# Designing a minibinder for an archaeal thioesterase-like protein

The target is an archaeal fluoroacetyl-CoA-specific thioesterase-like domain-containing protein, possibly just one domain of it: MITVGMSAEKVLSVKEEDTAKAWGSGTLPVLATPKMILLVEETAMEAVATELPEGDTTVGTLVDVKHVSASPVGSEVRCRVEVVEVDRARIRFSVSVTDAFGDVGTGVHERFVVHSEKFMAKAQAKLQ

The starting binder has 90 residues: GKYIAIIIDFGNRRFEVRISKDRIELIAFRFIKNKKDGSELTIRKRNIVKKIELTKDGTLVFYAENGEIESVKISEIEDVKIELAEDENQ

Structure prediction before any mutation:
């Protein structure tokens, strides 16, 4: 069961391939904002995955996270999420991303529990 | 305040049981390593425990107010450490 107060954390060692330069979201060799957001989504998705019935997953519905400092190649970035609200299928997480020197990102992320086959069928129906 | 910490390791899991004068807490950890990229995830879940039961088949079961929350077969336990501990602000 997914409960308020559940938390998870995930660590990323920043490599050249994780930089804004490499991703095309900027020109500098620092952690790309979209890669930081991916880390947030991965951490939150994985945090609750073991509590879901087979055939269910979560999809991201809101990302409200500030990227407040740069992390160069070779630094270690830690993402922590905590479930702060559960409302039926909707899950809200608080987000804290840090490195050895302080805050890197902060905010809120929301995910929605869906049945994978039904969700994909509805999405694919748009191509009709 | 003072509490007894029982730390139970089994596979990729850890149960930390904290027993104080007025409550029992279970902090359940799960440690996951992604085989594809080597990334590591730690999941942490805390519950107030109402009852702990050892079943006839050798399963240790933890209950909260609203039912079963965690269990482990004693045959799967790899390590147990018990220590007297204290937190400053409980």
């Amino acid at each position: 069961m997914i409960t308020v107060g559940m938390s998870a954390e995930k660590v990323l060692s920043v490599k050249e391939e994780d930089t804004a330069k490499a991703w095309g979201s900027g020109t500098l060799p620092v952690l790309a904002t979209p890669k930081m957001i991916l880390l947030v989504e991965e951490t939150a998705m994985e945090a609750v995955a073991t509590e879901l019935p087979e055939g269910d997953t979560t999809v991201g519905t809101l990302v409200d996270v500030k990227h407040v400092s740069a992390s160069p190649v070779g630094s270690e970035v830690r993402c922590r999420v905590e479930v702060v609200e559960v409302d039926r299928a909707r899950i809200r997480f608080s987000v804290s991303v840090t490195d050895a020197f302080g805050d890197v990102g902060t905010g809120v992320h929301e995910r929605f529990v869906v049945h994978s086959e039904k969700f994909m069928a509805k999405a694919q129906a748009k191509l009709q | 305040g003072k509490y007894i910490a029982i730390i139970i390791d089994f596979g990729n899991r850890r149960f930390e049981v904290r027993i104080s004068k007025d409550r029992i807490e279970l902090i359940a950890f799960r440690f996951i390593k992604n085989k594809k990229d080597g990334s590591e995830l730690t999941i942490r879940k805390r519950n107030i425990v109402k009852k702990i039961e050892l079943t006839k088949d050798g399963t240790l079961v933890f209950y909260a107010e609203n039912g079963e929350i965690e269990s482990v077969k004693i045959s799967e336990i790899e390590d147990v450490k018990i220590e007297l501990a204290e937190d400053e602000n409980q």

The site combines a target strand, G5 to V11, with the helical residues E46, A47, T50 and E51 and the nearby N-terminus. The binder lays its fourth strand alongside the target's, with backbone hydrogen bonds from binder T42 to target E9 and from binder R44 to target S7. Binder L41 rests against target K10, T43 and E46, binder I43 against target A47, and binder R30 against target T50. Binder K45 lies on target M6, forms a salt bridge with target E51 and hydrogen-bonds to the backbone of target M1.

Every structure and every effect on binding described here comes from computation, with no experiment behind it. Each design mutates the current lead, initially the starting binder, and is compared with it.

## The binder's fourth strand

The first design combines I43V and K45A, and the modelled interaction gets weaker. Valine offers target A47 one carbon fewer than isoleucine, while alanine can supply neither the salt bridge to target E51 nor the hydrogen bond to target M1. The complex has no reliable predicted arrangement, so these losses are inferred from chemistry, and neither mutation can be singled out.

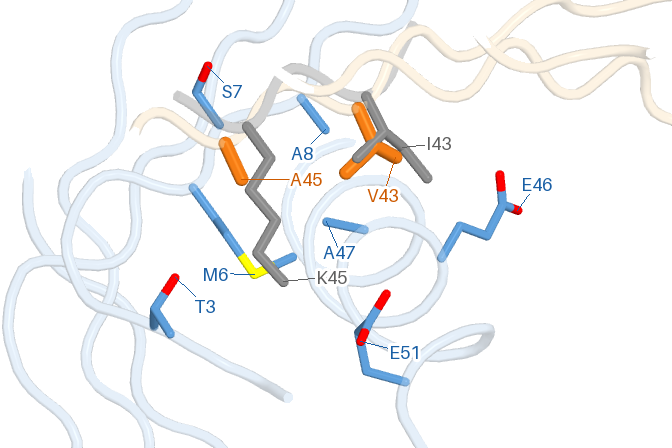
I43V and K45A near target M6, A47 and E51, with old side chains in gray, new ones in orange and target residues in blue. Dashes in these pictures mark polar contacts in a single prediction; the description keeps to bonds found in a majority of the models.

With S39E alone, the predicted effect is negative. The binder's serine only grazes target K10, and the mutant cannot be placed with confidence. Glutamate might seem a natural partner for that lysine, but opposite charges help only when the geometry lets them meet. The slight original contact does not explain the loss.

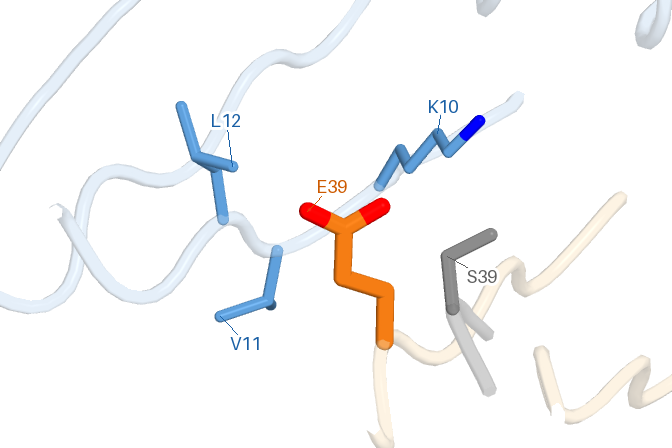
S39E beside target K10, V11 and L12.

T42R, R44H and K45T together make the modelled interaction much weaker. Binder positions 42 and 44 pair with the target through backbone atoms, which the new residues still have, but threonine at 45 lacks lysine's reach and charge. Losing the link to target E51 is one plausible cause, though no dependable complex emerges to check it against.

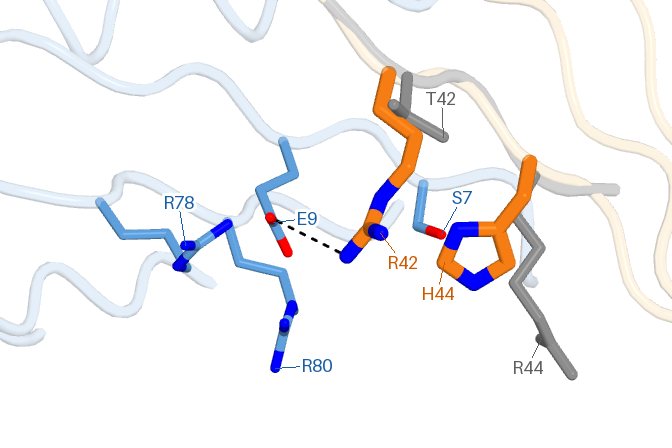
T42R and R44H with target S7, E9, R78 and R80.

The pair E40D and L41K has a strongly negative predicted effect, and the binder's placement is again uncertain. Binder E40 only skims target E9, K10 and V11, whereas L41 nestles among target K10, T43 and E46. A lysine there could attract the glutamate, but it might also be repelled by the target's own lysine.

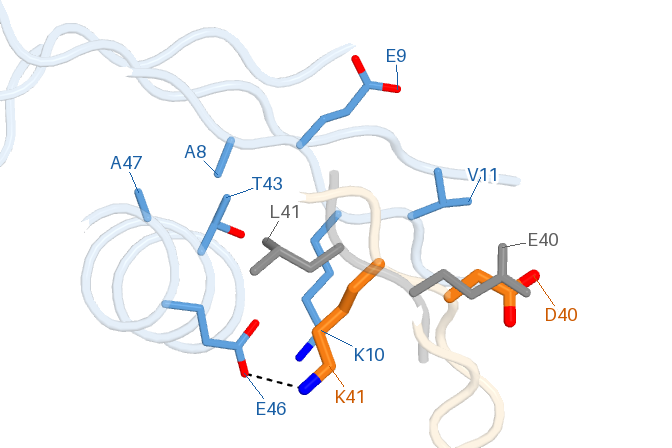
L41K and E40D near target K10, V11, T43 and E46.

When S39N is combined with L41A, the modelled interaction weakens. Alanine removes most of the side chain that lies against target K10, T43 and E46, and asparagine adds bulk at binder position 39. With no trustworthy structure, their contributions cannot be separated.

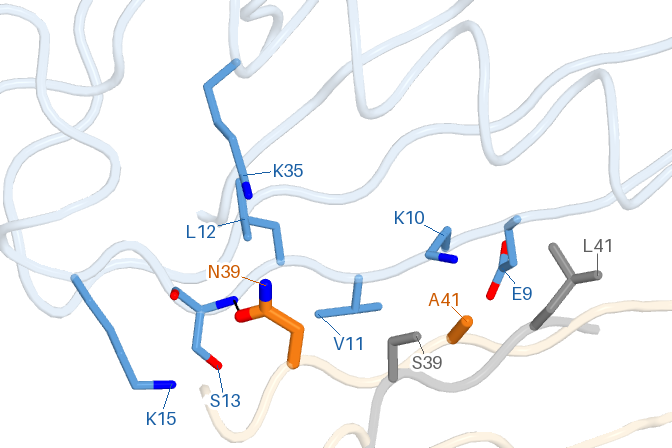
L41A and S39N alongside target E9, K10, V11 and L12.

Pairing S39N with R44Q also gives a negative predicted effect. Here the complex is defined: binder N39 leans on target V11, where serine only brushed K10, and binder Q44 keeps the backbone bond to target S7. These contacts do not account for the decline. The starting binder remains the current lead.

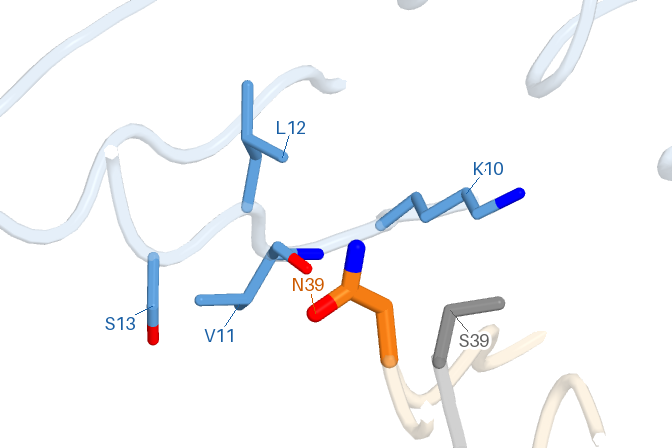
S39N next to target K10, V11, L12 and S13.

## Around target K10, E46 and G5

The next design carries L41T, I43V and R46P, and the modelled interaction gets stronger. Binder T41 still lies against target K10 and E46, and now hydrogen-bonds to both. Threonine suits such a spot in principle, since it brings a hydroxyl to polar neighbors and favors strand geometry. Binder V43 keeps the contact with target A47, and binder P46 settles against target G5, where arginine had no lasting partner.

Elsewhere, binder S39 gains a hydrogen bond to target K10, while binder K45 adds packing against target E51 but loses its bond to M1. Credit cannot be divided among the mutations, and all three pass into the current lead.

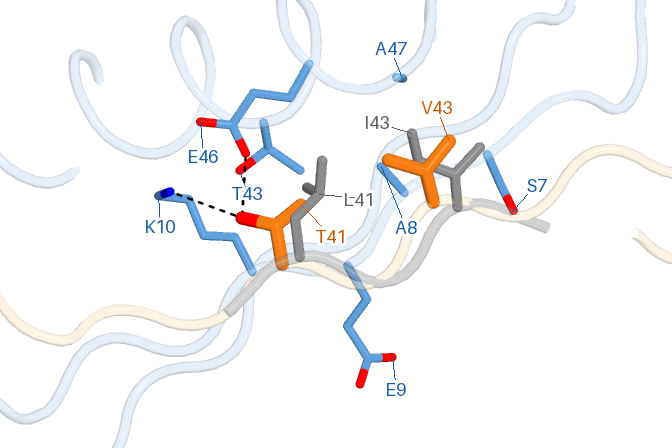
L41T and I43V facing target K10, T43, E46 and A47.

E40M with T41A leaves the modelled interaction about the same, and neither is kept. Binder A41 touches target K10 but gives up threonine's hydrogen bonds and its contact with target E46. Binder M40 loses the backbone bond that E40 makes to target V11 in the current lead. Those bonds therefore look dispensable here, unless methionine compensates in some unseen way.

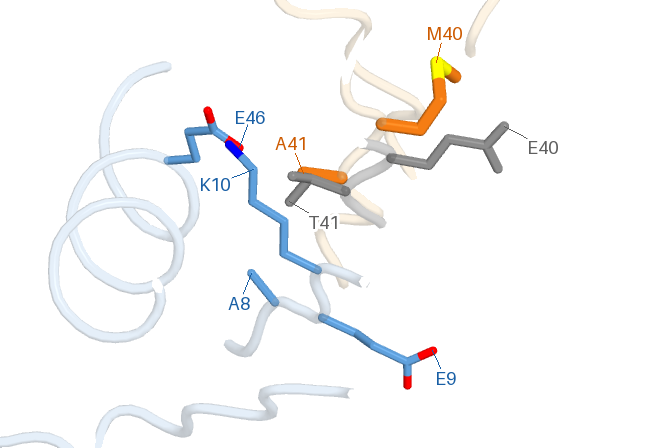
T41A and E40M near target E9, K10 and E46.

For T41Y with P46R, the predicted effect is strongly negative. The tyrosine lies on target K10 and E46 without hydrogen-bonding to them, and the restored arginine leaves target G5 uncovered. Binder E40 loses its backbone bond to target V11, and binder R44 comes close to the like-charged target R80. Since alanine is tolerated at 41 in the previous design, the bulky ring or the missing proline seems a likelier cause than the lost hydrogen bonds.

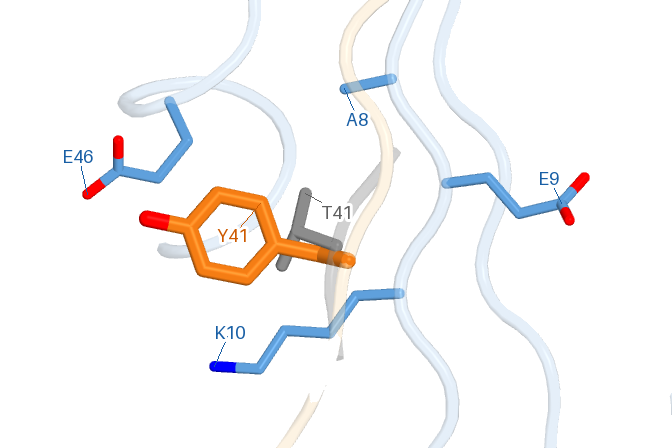
T41Y against target A8, E9, K10 and E46.

## Around target T50, E51 and the N-terminus

Introducing I32K, R44Y and K45A weakens the modelled interaction sharply, leaving no convincing complex. In the current lead, binder I32 is only marginally in contact with target E46, and R44 bonds to target S7 through its backbone. Binder K45 uses its side chain, both against target M6 and in the salt bridge to E51. Every design lacking this lysine so far loses a defined binding position, which suggests it matters, although it is never mutated alone.

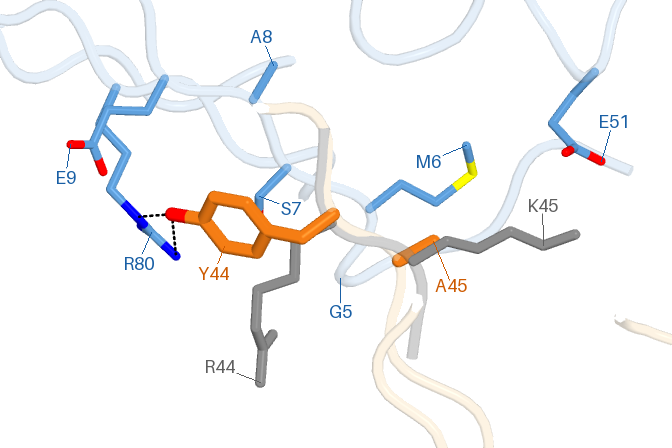
R44Y and K45A with target M6, S7, E51 and R80.

R30K, T42Q and P46Q have a negative predicted effect. Binder K30 still rests on target T50, and Q42 preserves the backbone bond to target E9. The visible loss is at binder position 46, where glutamine fails to hold the contact with target G5. Glycine has no side chain, so a compact proline ring may fit against it better than a long, flexible residue, but the other mutations may contribute too.

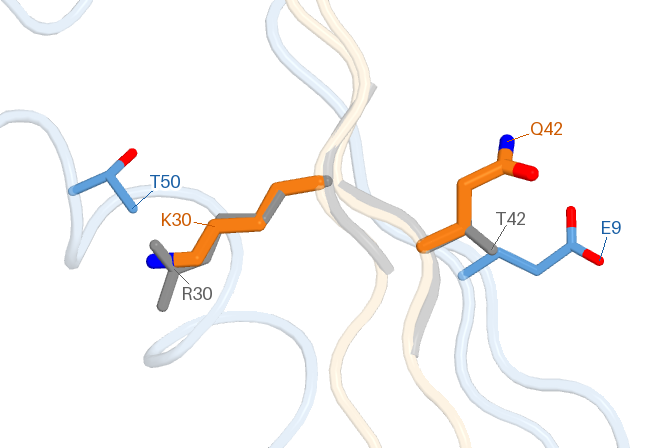
T42Q and R30K with target E9 and T50.

The single mutation E70K strengthens the modelled interaction. On the binder's sixth strand, E70 has no persistent target contact, whereas K70 forms a salt bridge with target E51. Binder K45 also regains its hydrogen bond to the backbone of target M1, and binder E68 now packs against M1 and bonds to its backbone. The gain belongs to this mutation, probably because positive charge complements target E51 and helps settle the neighboring side chains. This design becomes the current lead.

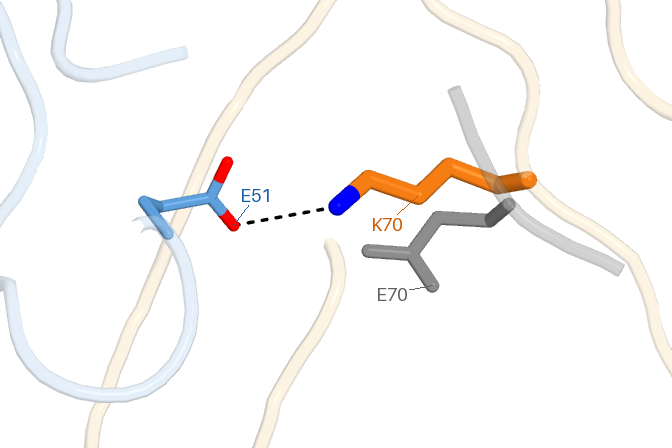
E70K and target E51.

## Along the paired strands and their flanks

With S39D, V43A and R44K, the modelled interaction becomes much weaker and the binder's position is unresolved. Aspartate replaces the binder serine that hydrogen-bonds to target K10, and alanine shrinks the nonpolar surface offered to target A47. Lysine at 44 retains both the charge and the backbone atoms, so the other two look more suspect, without either being isolated.

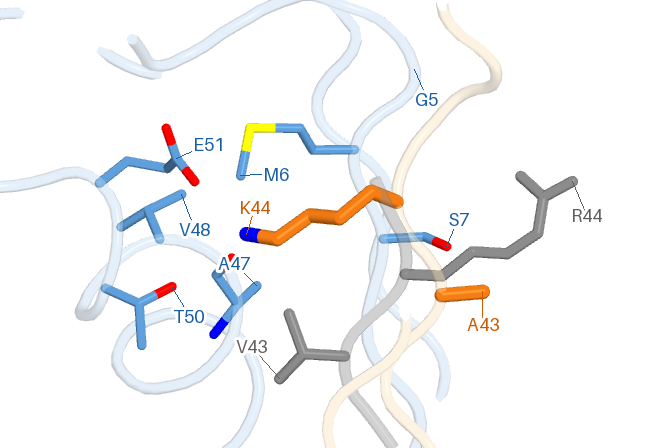
R44K and V43A, overlaid on the current lead's position, near target S7, A47, T50 and E51.

On its own, T41H has a negative predicted effect. Histidine stays against target K10 and E46 but does not hydrogen-bond to them. Binder S39 also loses its bond to target K10, and binder R30 no longer touches target T50. Taken with the tyrosine and alanine designs, this suggests that a ring at 41 disturbs the surrounding fit in a way that a small side chain need not.

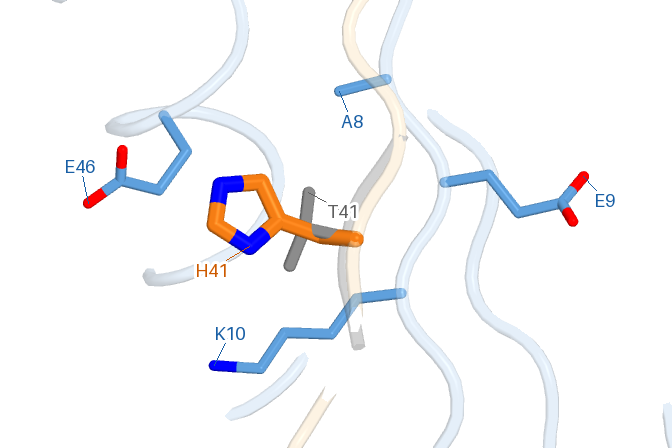
T41H beside target A8, E9, K10 and E46.

Combining T41A with E68T makes the modelled interaction far weaker, and no reliable structure results. Alanine lacks the hydroxyl that binder T41 offers target K10 and E46. Threonine at 68 may be too short to reach target M1 as glutamate does, even though it removes a negative charge near target E51. The earlier tolerance of T41A points toward E68T, but that was in a different background, and the two losses could reinforce each other.

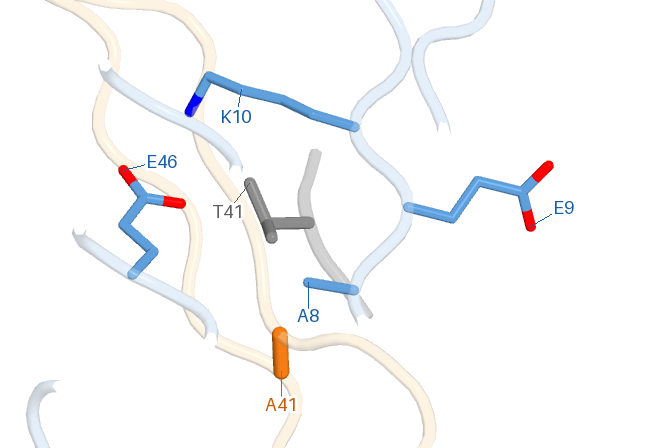
T41A, superimposed on the current lead's position, with target E9, K10 and E46.

T42I and N47L give a positive predicted effect, and both join the current lead. Binder I42 keeps the backbone bond to target E9, while L47, like the asparagine before it, has no stable target contact. Binder E40 even loses its backbone bond to target V11, so the contacts do not explain the gain. Isoleucine's preference for strands or better packing within the binder might, but both ideas are conjecture.

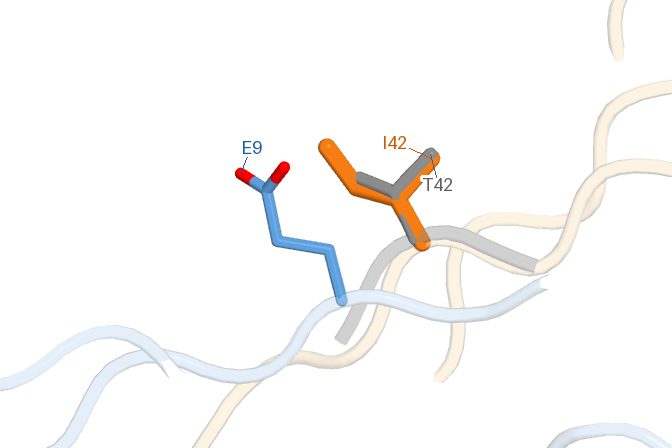
T42I across from target E9.

The reversal V43I leaves the modelled interaction essentially unchanged, and valine stays. Isoleucine keeps the contact with target A47 and extends to target E46, with no evident benefit. Either branched, nonpolar side chain appears to fit.

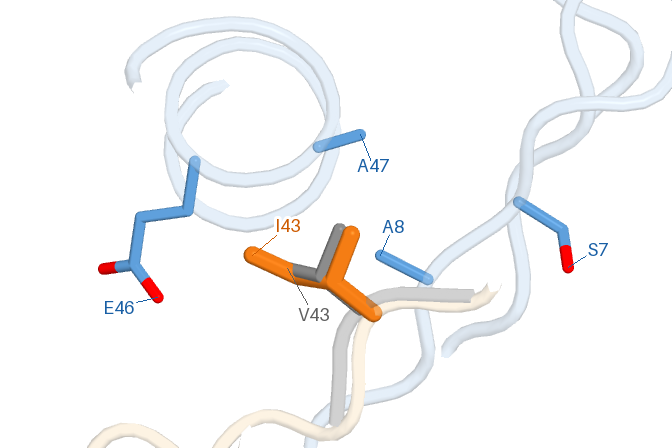
V43I near target S7, A8, E46 and A47.

The predicted effect of E40P is neutral, and it is not adopted. Both residues only brush target E9, K10 and V11. Proline cannot donate a backbone hydrogen bond, but binder position 40 has already lost its pairing with target V11, so there may be little to disrupt.

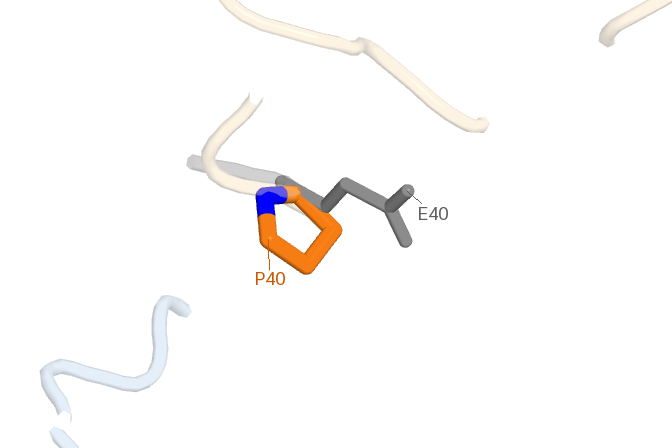
E40P, with no target residue near enough to be shown.

## The whole interface

The best design overall carries L41T, T42I, I43V, R46P, N47L and E70K. Its modelled interaction is much stronger than that of the starting binder, and its interface is predicted with confidence.

Its sequence is: GKYIAIIIDFGNRRFEVRISKDRIELIAFRFIKNKKDGSETIVRKPLIVKKIELTKDGTLVFYAENGEIKSVKISEIEDVKIELAEDENQ

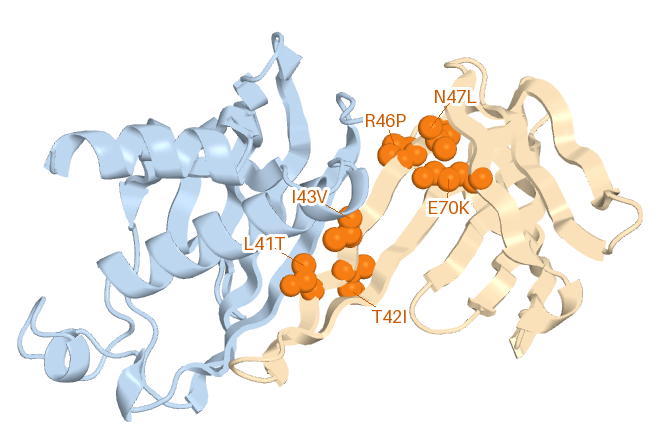
The final complex, with the target in pale blue, the binder in pale orange and the side chains that differ from the start as orange spheres.

The predictions favor a binder strand that pairs with target S7 and E9 through the backbone at positions 44 and 42, where the best design has arginine and isoleucine. On the binder face that meets the target's helical residues, they favor a small residue at 41, with threonine able to hydrogen-bond to target K10 and E46, and valine or isoleucine at 43 against target A47. Binder S39 suits target K10, binder P46 covers target G5, and binder R30 rests on target T50.

The clearest single lesson is to offer positive charge to target E51, which binder K45 and K70 both do. Beside them, binder N66 and E68 lie against target M1, whose backbone is hydrogen-bonded by binder K45 and E68.

The predictions argue against rings at binder position 41 and against replacing S39, particularly with an acid. With less certainty, because those mutations come in groups, they also disfavor shortening binder K45 or E68, reducing position 43 to alanine, and exchanging P46 for a long polar side chain.